The surface covered by the binder was a largely hydrophobic face formed by several helices, their adjoining loops and a valine-rich C-terminal tail. It belonged to the DNA sulfur modification protein DndE of Candidatus Thiosymbion oneisti, and the binder was a nanobody.

Target sequence: MKPPVDHIRISSKGKETLIKLKKRTGIAHWNQLCRLALCRSLHLATKPTLPGPLDTAIEIDWKTFAGQYDSIFSALLLIRASRDGVRVDSPEELTSYVRAHLERGISTLNSIKALGDVVVQQVRI

Starting nanobody: QVQLQESGGGLVQAGGSLRLSCAASGSSFENYLWTWYRQAPGKQREWVATMINGTQRYYASSVEGRFTLSRDNAKNTVYLQMNSLKPEDTAVYYCNLIDITGPYWGQGTQVTVSS

The predicted pose of the binder on its target:
């Protein structure tokens, strides 16, 4: 599956949230935090929207962001984009869409206070 | 750490049905992905279906409309109901859980669809 974007891009506001999260949880790597954020946003049934014009404070190439999850994240994002009415053949629309997911996902992380808040003691399906 | 055990594979005639099971135990990071992959002889492992938190379900185009994910929280088990099976569905099917630290795999269960 071809990646939906060449890079993921995170705003300064998103970066500030991720810095706090690194301190609170001890999770050291931006790509892990961004993957957590993406999964939180994909959990939500509603289409994400961008909150307004965004700067870029963190830019990570797709391969580094996705790592071994390249094919699965590519598939989920493209299928979800199609369900949300986003043109999957438009790089501009896909870029905005992926940014919207990441910014929404990061915004949900503000409530995390410690590593225990993101660990599930018993995996549930 | 997550432990996964698949079951329910077997031999079935084209047009038939099978239900695969994947039972899970252990701990993981939240918002993990429950995923089925399959691998046919001589081919690359291919994504089949994913469930996020039991509510968001995603299917590869080759199986959409024929395969259905479901769950039983009491048994901590996910199911892949495979209907209208075709010879090209023949593969080893793997249950997989993906969290932010890495994938966890089951041992696989063989599905063979005869024509």
């Amino acid at each position: 599956m071809k990646p939906p974007v060449d890079h993921i891009r995170i705003s300064s506001k998103g970066k500030e949230t991720l810095i706090k999260l690194k301190k609170r949880t001890g999770i050291a790597h931006w790509n892990q935090l961004c993957r957590l954020a993406l999964c939180r946003s994909l959990h939500l049934a509603t289409k994400p929207t961008l909150p307004g014009p965004l700067d870029t404070a963190i830019e990570i190439d797709w391969k580094t962001f996705a790592g071994q999850y390249d094919s699965i994240f590519s598939a989920l994002l493209l299928i979800r984009a199609s369900r949300d009415g986003v043109r999957v053949d438009s790089p501009e629309e896909l870029t905005s869409y992926v940014r919207a997911h990441l910014e929404r996902g990061i915004s949900t992380l503000n409530s995390i206070k410690a590593l225990g808040d993101v660990v599930v003691q018993q995996v549930r399906i | 750490q997550v432990q996964l055990q698949e079951s329910g594979g077997g031999l079935v005639q084209a047009g038939g049905s099978l239900r695969l099971s994947c039972a899970a135990s252990g701990s993981s990071f939240e918002n993990y992905l429950w995923t089925w992959y399959r691998q046919a002889p001589g081919k690359q492992r291919e994504w089949v279906a994913t469930m996020i938190n039991g509510t968001q379900r995603y299917y590869a185009s080759s199986v959409e409309g024929r395969f259905t994910l479901s769950r039983d929280n009491a048994k901590n088990t996910v199911y892949l109901q495979m209907n209208s099976l075709k010879p090209e569905d023949t593969a080893v099917y793997y249950c997989n859980l993906i969290d932010i630290t890495g994938p966890y795999w089951g041992q696989g269960t063989q599905v063979t669809v005869s024509s």

All structures were modelled, and each verdict came from a predicted interface score, not a measured affinity. Numbering ran sequentially along each chain and followed no antibody scheme. At the start, the binder's CDR1 loop lay along the target's tail, CDR2 lay by target His43 and Leu76, and CDR3 reached target Leu36 and Tyr69. Each round applied script-chosen mutations to the running best.

Round 1 introduced E30Y+L97N. Binder Glu30 had formed a salt bridge with target Arg40 and a backbone hydrogen bond with target Val118, while binder Leu97 rested on target Val123. The variant was inferior by the score. Neither new residue held a steady contact, so the cost may have come from loosening the tail at both sites.

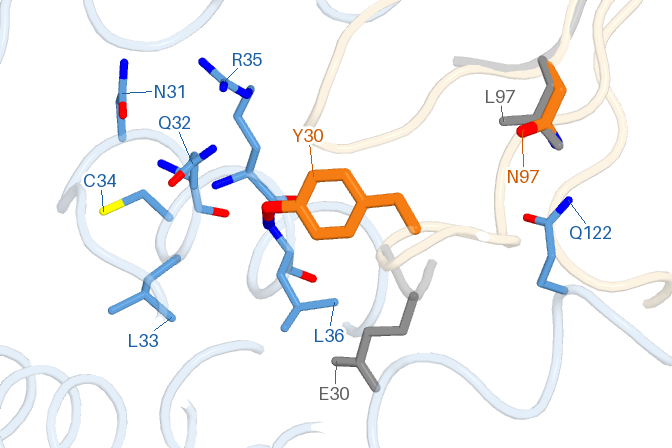
E30Y+L97N near target Gln32, Arg35, Leu36 and Gln122, with the old binder laid onto the new pose, old side chains gray, new ones orange and target residues blue. The close-ups each come from a single predicted structure, whose polar contacts are dashed; the text goes by what most predictions agree on, which may be fewer bonds.

Round 2 tried E30I+T55Y, replacing the same glutamate and a threonine that grazed target His43. The score was essentially unchanged, and the starting design stayed. The isoleucine packed against target Val118 and Val120 and the tyrosine against target His43, perhaps offsetting the loss of the salt bridge and of CDR3 hydrogen bonds to target Tyr69.

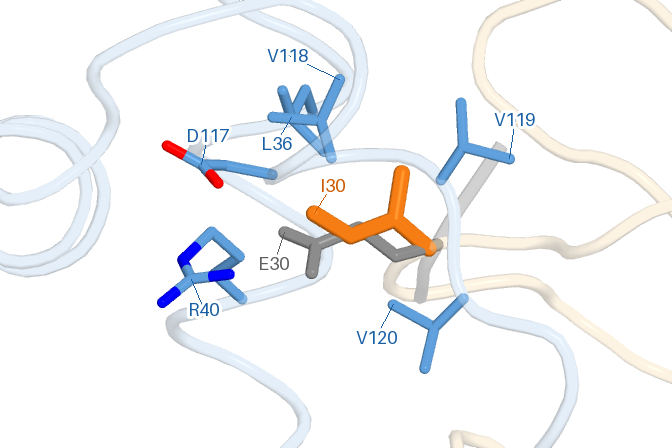
E30I beside target Arg40, Val118 and Val120.

In round 3, G26S+E30T+Y59V altered binder Glu30 again, with a glycine whose backbone bonded to target Val123 and a tyrosine that skimmed target Ile79. This design proved inferior by the score. The valine remained marginal, but the pose shifted and binder Ser26 and Thr30 kept no stable contact, suggesting poorer pairing with the tail.

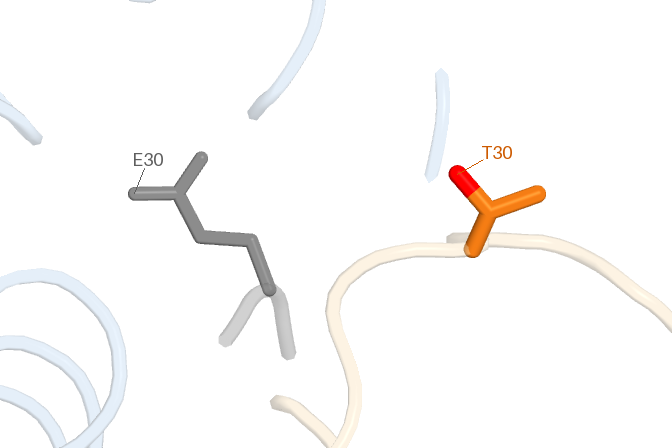
E30T, with the old binder laid onto the new pose and no target residue close enough to draw.

Round 4 made S28T+G102L, where the backbones of the serine and glycine had hydrogen-bonded to target Val120 and Tyr69, respectively. Superior by the score, the pair became the running best. Both bonds vanished, as did the salt bridge to target Arg40. In the shifted pose, however, binder Asn53 bonded to the backbone of target His43, and binder Gln56 to target Leu42 and Arg80. The gain may therefore have come indirectly, through a better-seated CDR2.

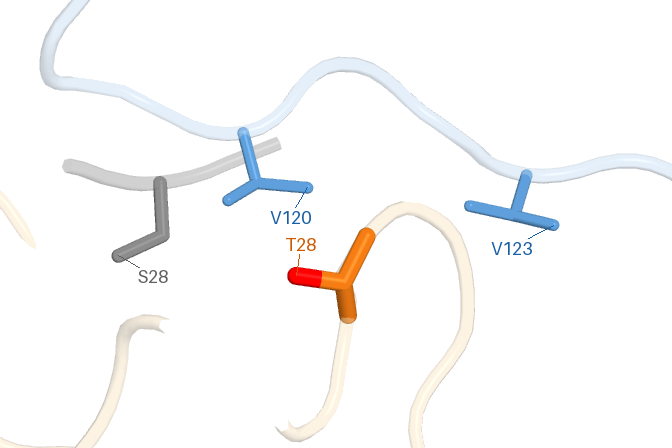
S28T near target Val120 and Val123, with the old binder laid onto the new pose.

Round 5 applied Y32I+I100L to this new background. Binder Tyr32 now only brushed target His43, whereas binder Ile100 lay against target Ile27, Gln32 and Leu36. The result was far inferior by the score. The leucine lost target Gln32, the new isoleucine scarcely reached target Gln122, and the binder moved. Loss of the recently formed CDR2 hydrogen bonds plausibly contributed.

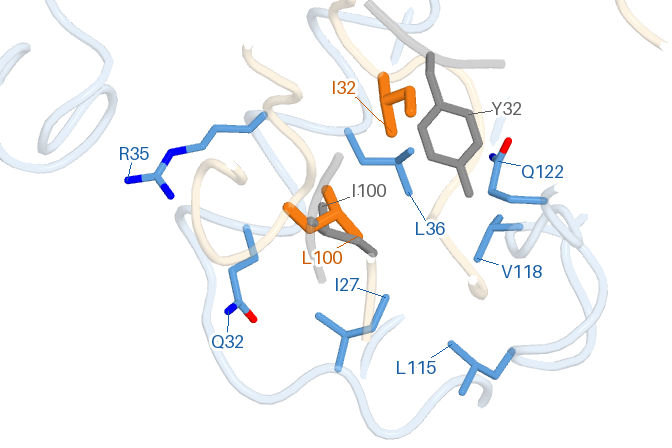
Y32I+I100L with target Ile27, Gln32, Leu36 and Gln122.

L33V+I52T followed in round 6, changing a leucine that touched target Cys39 and an isoleucine set against target Leu42 and His43. By the score, it was markedly inferior. The valine kept its contact, but the threonine hardly met its neighbors, and binder Gln56 lost its hydrogen bonds as the pose changed. A small polar side chain probably covered this patch poorly.

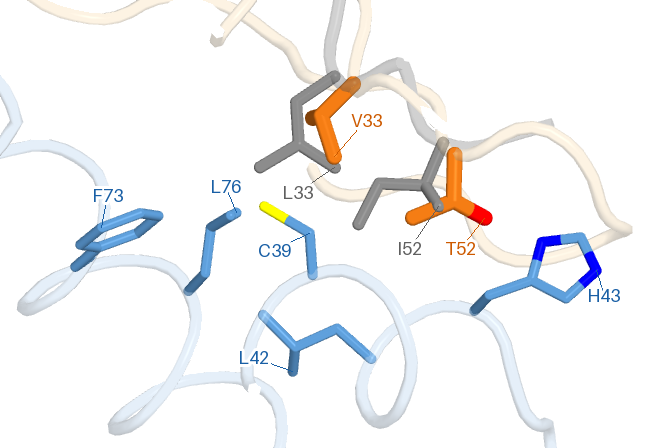
L33V+I52T near target Cys39, Leu42 and His43.

Round 7 tested T35L+I98V. Binder Thr35 had lightly touched target Ile72, and binder Ile98 had nestled among target Tyr69, Ile72 and Phe73. The variant was far inferior by the score and could not be placed reliably on the target. Crowding by leucine or underfilling by valine was conceivable, but there were no dependable contacts to decide the matter.

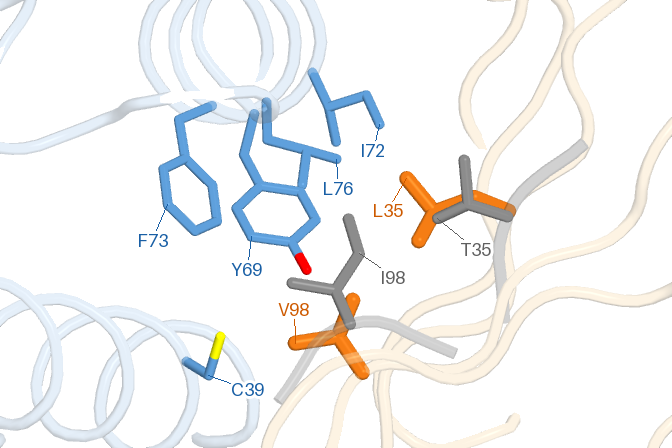
T35L+I98V with target Tyr69, Ile72 and Phe73.

Round 8 combined Y58M+Y59N+I98V. Besides the same isoleucine, it replaced binder Tyr58, which spanned target Leu76, Ile79, Arg80 and Arg83, and binder Tyr59, at the edge of target Ile79. The score marked it as greatly inferior, and no trustworthy pose emerged. Removing a broad ring from the helix may have hurt, although I98V was common to both unplaced designs.

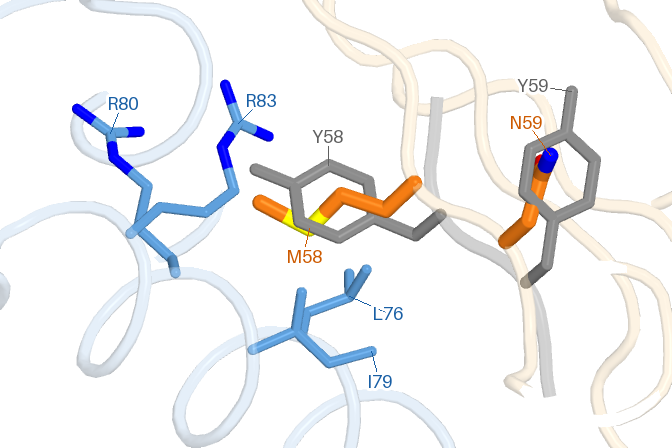
Y58M+Y59N beside target Leu76, Ile79, Arg80 and Arg83.

In round 9, Y32Q+T50M exchanged the tyrosine near target His43 and a threonine resting on target Leu76. This pair was far inferior by the score. Its placement was too uncertain for contacts to explain the result.

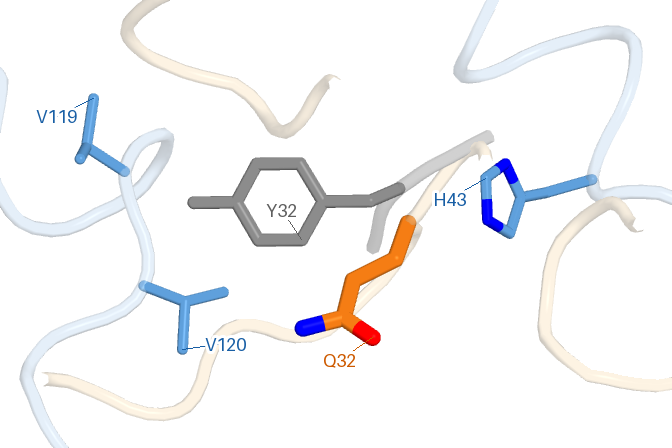
Y32Q near target His43, Val119 and Val120, with the variant laid onto the earlier design's pose.

Round 10 brought I52Y+Y59R, at the isoleucine covering target Leu42 and His43 and the tyrosine bordering target Ile79. The design came out much inferior by the score, without a reliable pose. An aromatic ring may have been too large for binder position 52, though the added charge could also have mattered.

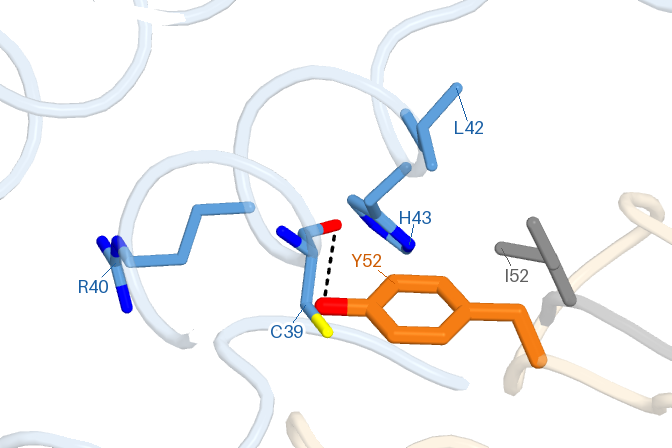
I52Y with target Cys39, Arg40, Leu42 and His43.

Round 11 introduced N31W+I52L+G54S. Binder Asn31 had only grazed target His43, binder Ile52 lay on target Leu42 and His43, and binder Gly54 had no lasting contact. The variant was superior by the score, and all three mutations were carried forward. In an adjusted pose, the tryptophan packed against target Leu36, Arg40 and Val118, the leucine preserved the existing contacts, and the serine stayed free. The large indole, bridging helix and tail, was the likeliest contributor, but it was not tested alone.

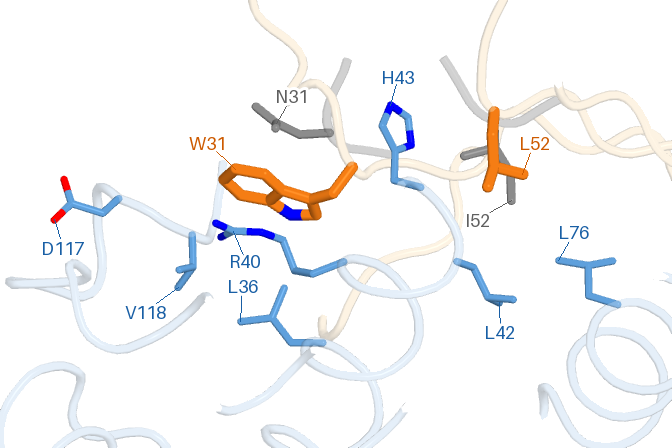
N31W+I52L among target Leu36, Arg40, Leu42, His43 and Val118.

Round 12 made N53G+I100L. The asparagine now barely reached target His43, and the isoleucine contacted target Ile27, Arg35 and Leu36. By the score, the outcome was far inferior. The glycine remained peripheral, while the leucine gained a backbone hydrogen bond to target Arg35 but left target Ile27. Packing was also lost at target Ile72, Arg80 and Val118. A second setback with I100L suggested that isoleucine's branching suited this site, although both involved another mutation.

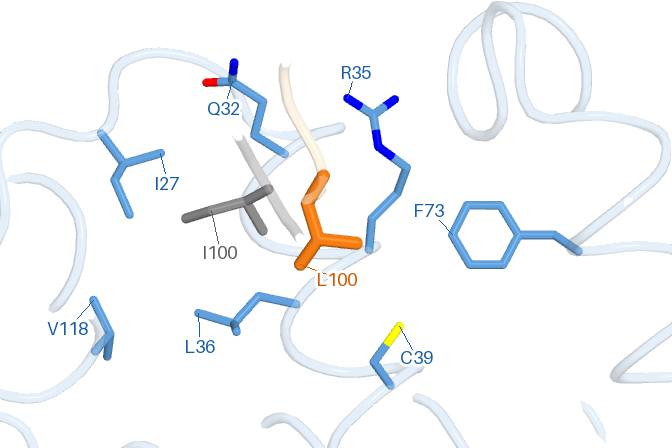
I100L beside target Ile27, Gln32, Arg35 and Leu36.

In round 13, E30N+L52V changed a glutamate whose backbone now bonded to target His43 and the leucine on target Leu42 and His43. The score rated the pair superior, making it the running best. Binder Asn30 paired its backbone with target Val118 and packed against target Val118 and Val120, while binder Val52 both touched target His43 and bonded to it through its backbone. The two mutations together apparently let CDR1 follow the tail while CDR2 stayed seated.

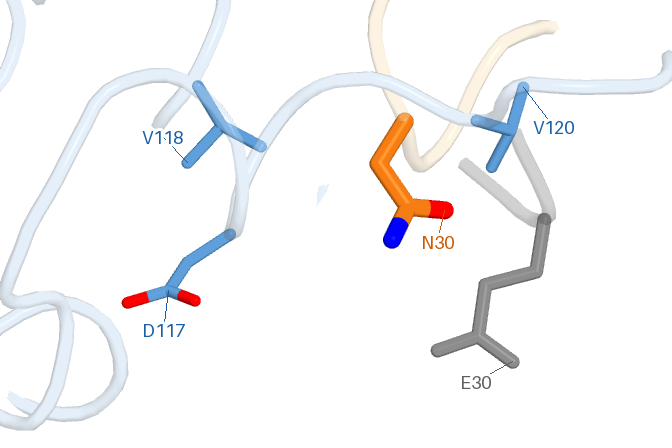
E30N near target Asp117, Val118 and Val120, with the old binder laid onto the new pose.

Round 14 tested N53H+I98M, replacing an asparagine bonded to the backbone of target His43 and an isoleucine against target Tyr69 and Phe73. It was markedly inferior by the score. The histidine touched target His43 without the hydrogen bond, and the methionine traded target Phe73 for Ile72. Binder Trp31 also lost target Cys39 and Leu109, suggesting that the disturbance had spread.

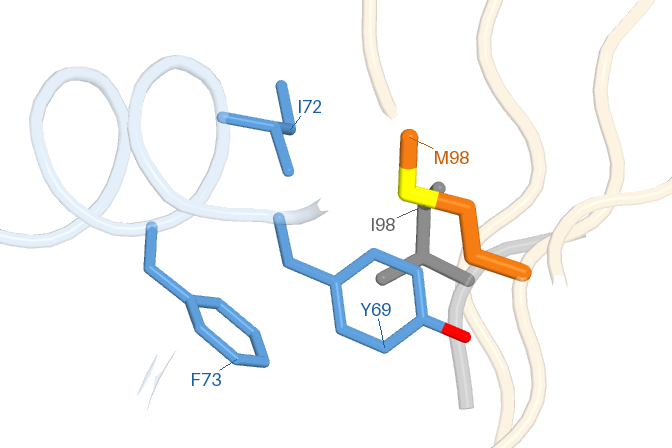
I98M with target Tyr69, Ile72 and Phe73.

Round 15 applied S27G+T28D+F29Y. The serine had touched target Gln121, the threonine's backbone had paired with target Val120, and the phenylalanine had sat among target Ile27, Leu115, Val118 and Val119. The design was far inferior by the score. The pose moved, the glycine and aspartate had no steady partners, and the tyrosine merely skimmed target Val120. A charge and a hydroxyl were probably hard to accommodate on so nonpolar a surface.

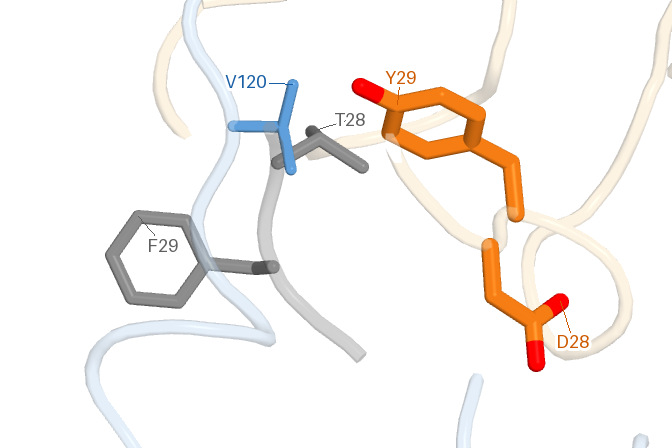
T28D+F29Y near target Val120, with the old binder laid onto the new pose.

Round 16 made Y32G+P103L. Binder Tyr32 now lay on target Val120 and Val123 and hydrogen-bonded to target His43 and Arg124, while binder Pro103 rested on target Gln68 and Tyr69. The score placed this variant as greatly inferior. The leucine retained the proline's contacts, but the glycine kept only a slight touch on target His43, pointing to the missing ring as the more probable cause.

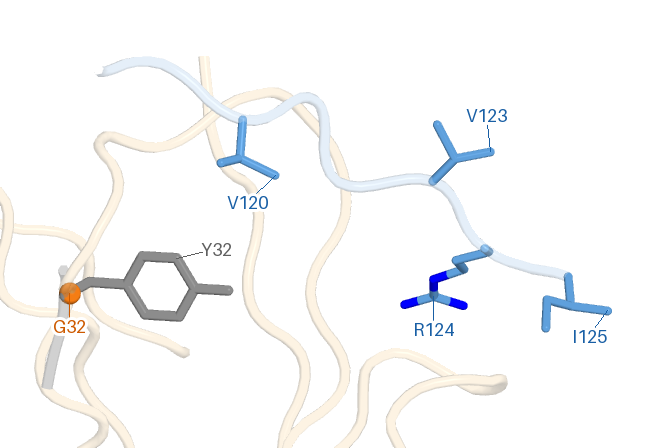
Y32G beside target Val120, Val123, Arg124 and Ile125.

The best design overall was that of round 13, carrying S28T+E30N+N31W+I52V+G54S+G102L. It was far superior to the start by the score, and its interface was predicted with confidence.

Final sequence: QVQLQESGGGLVQAGGSLRLSCAASGSTFNWYLWTWYRQAPGKQREWVATMVNSTQRYYASSVEGRFTLSRDNAKNTVYLQMNSLKPEDTAVYYCNLIDITLPYWGQGTQVTVSS

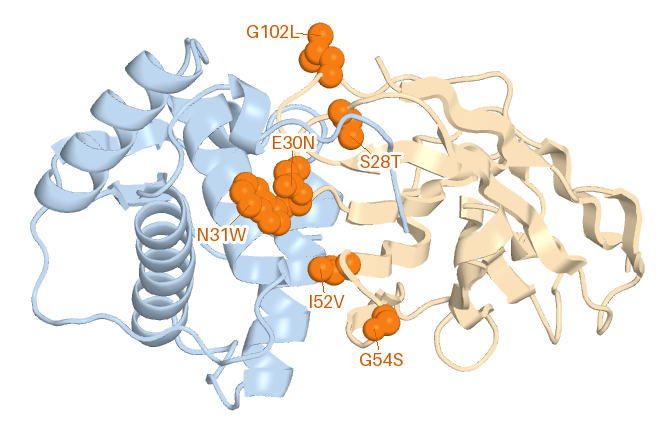
The final complex, with the target pale blue, the binder pale orange and side chains that differ from the start as orange spheres.

Taken together, the predictions favored a binder that held the target's tail and helices at once. Along the tail, binder Gly26, Thr28 and Asn30 paired their backbones with target Val123, Val120 and Val118. Aromatic side chains supplied much of the packing, with binder Phe29 in a nonpolar cluster, binder Trp31 between helix and tail, and binder Tyr32 across the tail's valines. The starting salt bridge to target Arg40 was dispensable.

On the helices, the predictions favored an aliphatic residue, such as valine or leucine, at binder position 52, with the amides of binder Asn53 and Gln56 bonding to nearby target backbone. Binder Trp47, Thr50 and Tyr58 covered the helix around target Leu76, and isoleucines at binder positions 98 and 100 fitted against target Phe73 and Leu36, respectively.

The predictions disfavored designs that added polarity at binder positions 28 and 29, removed the rings at 32 or 58, placed threonine or tyrosine at 52, or replaced binder Asn53, Ile98 or Ile100. Because every mutation was made in combination, these preferences remained inferences about individual positions, and any gain in affinity remained a prediction.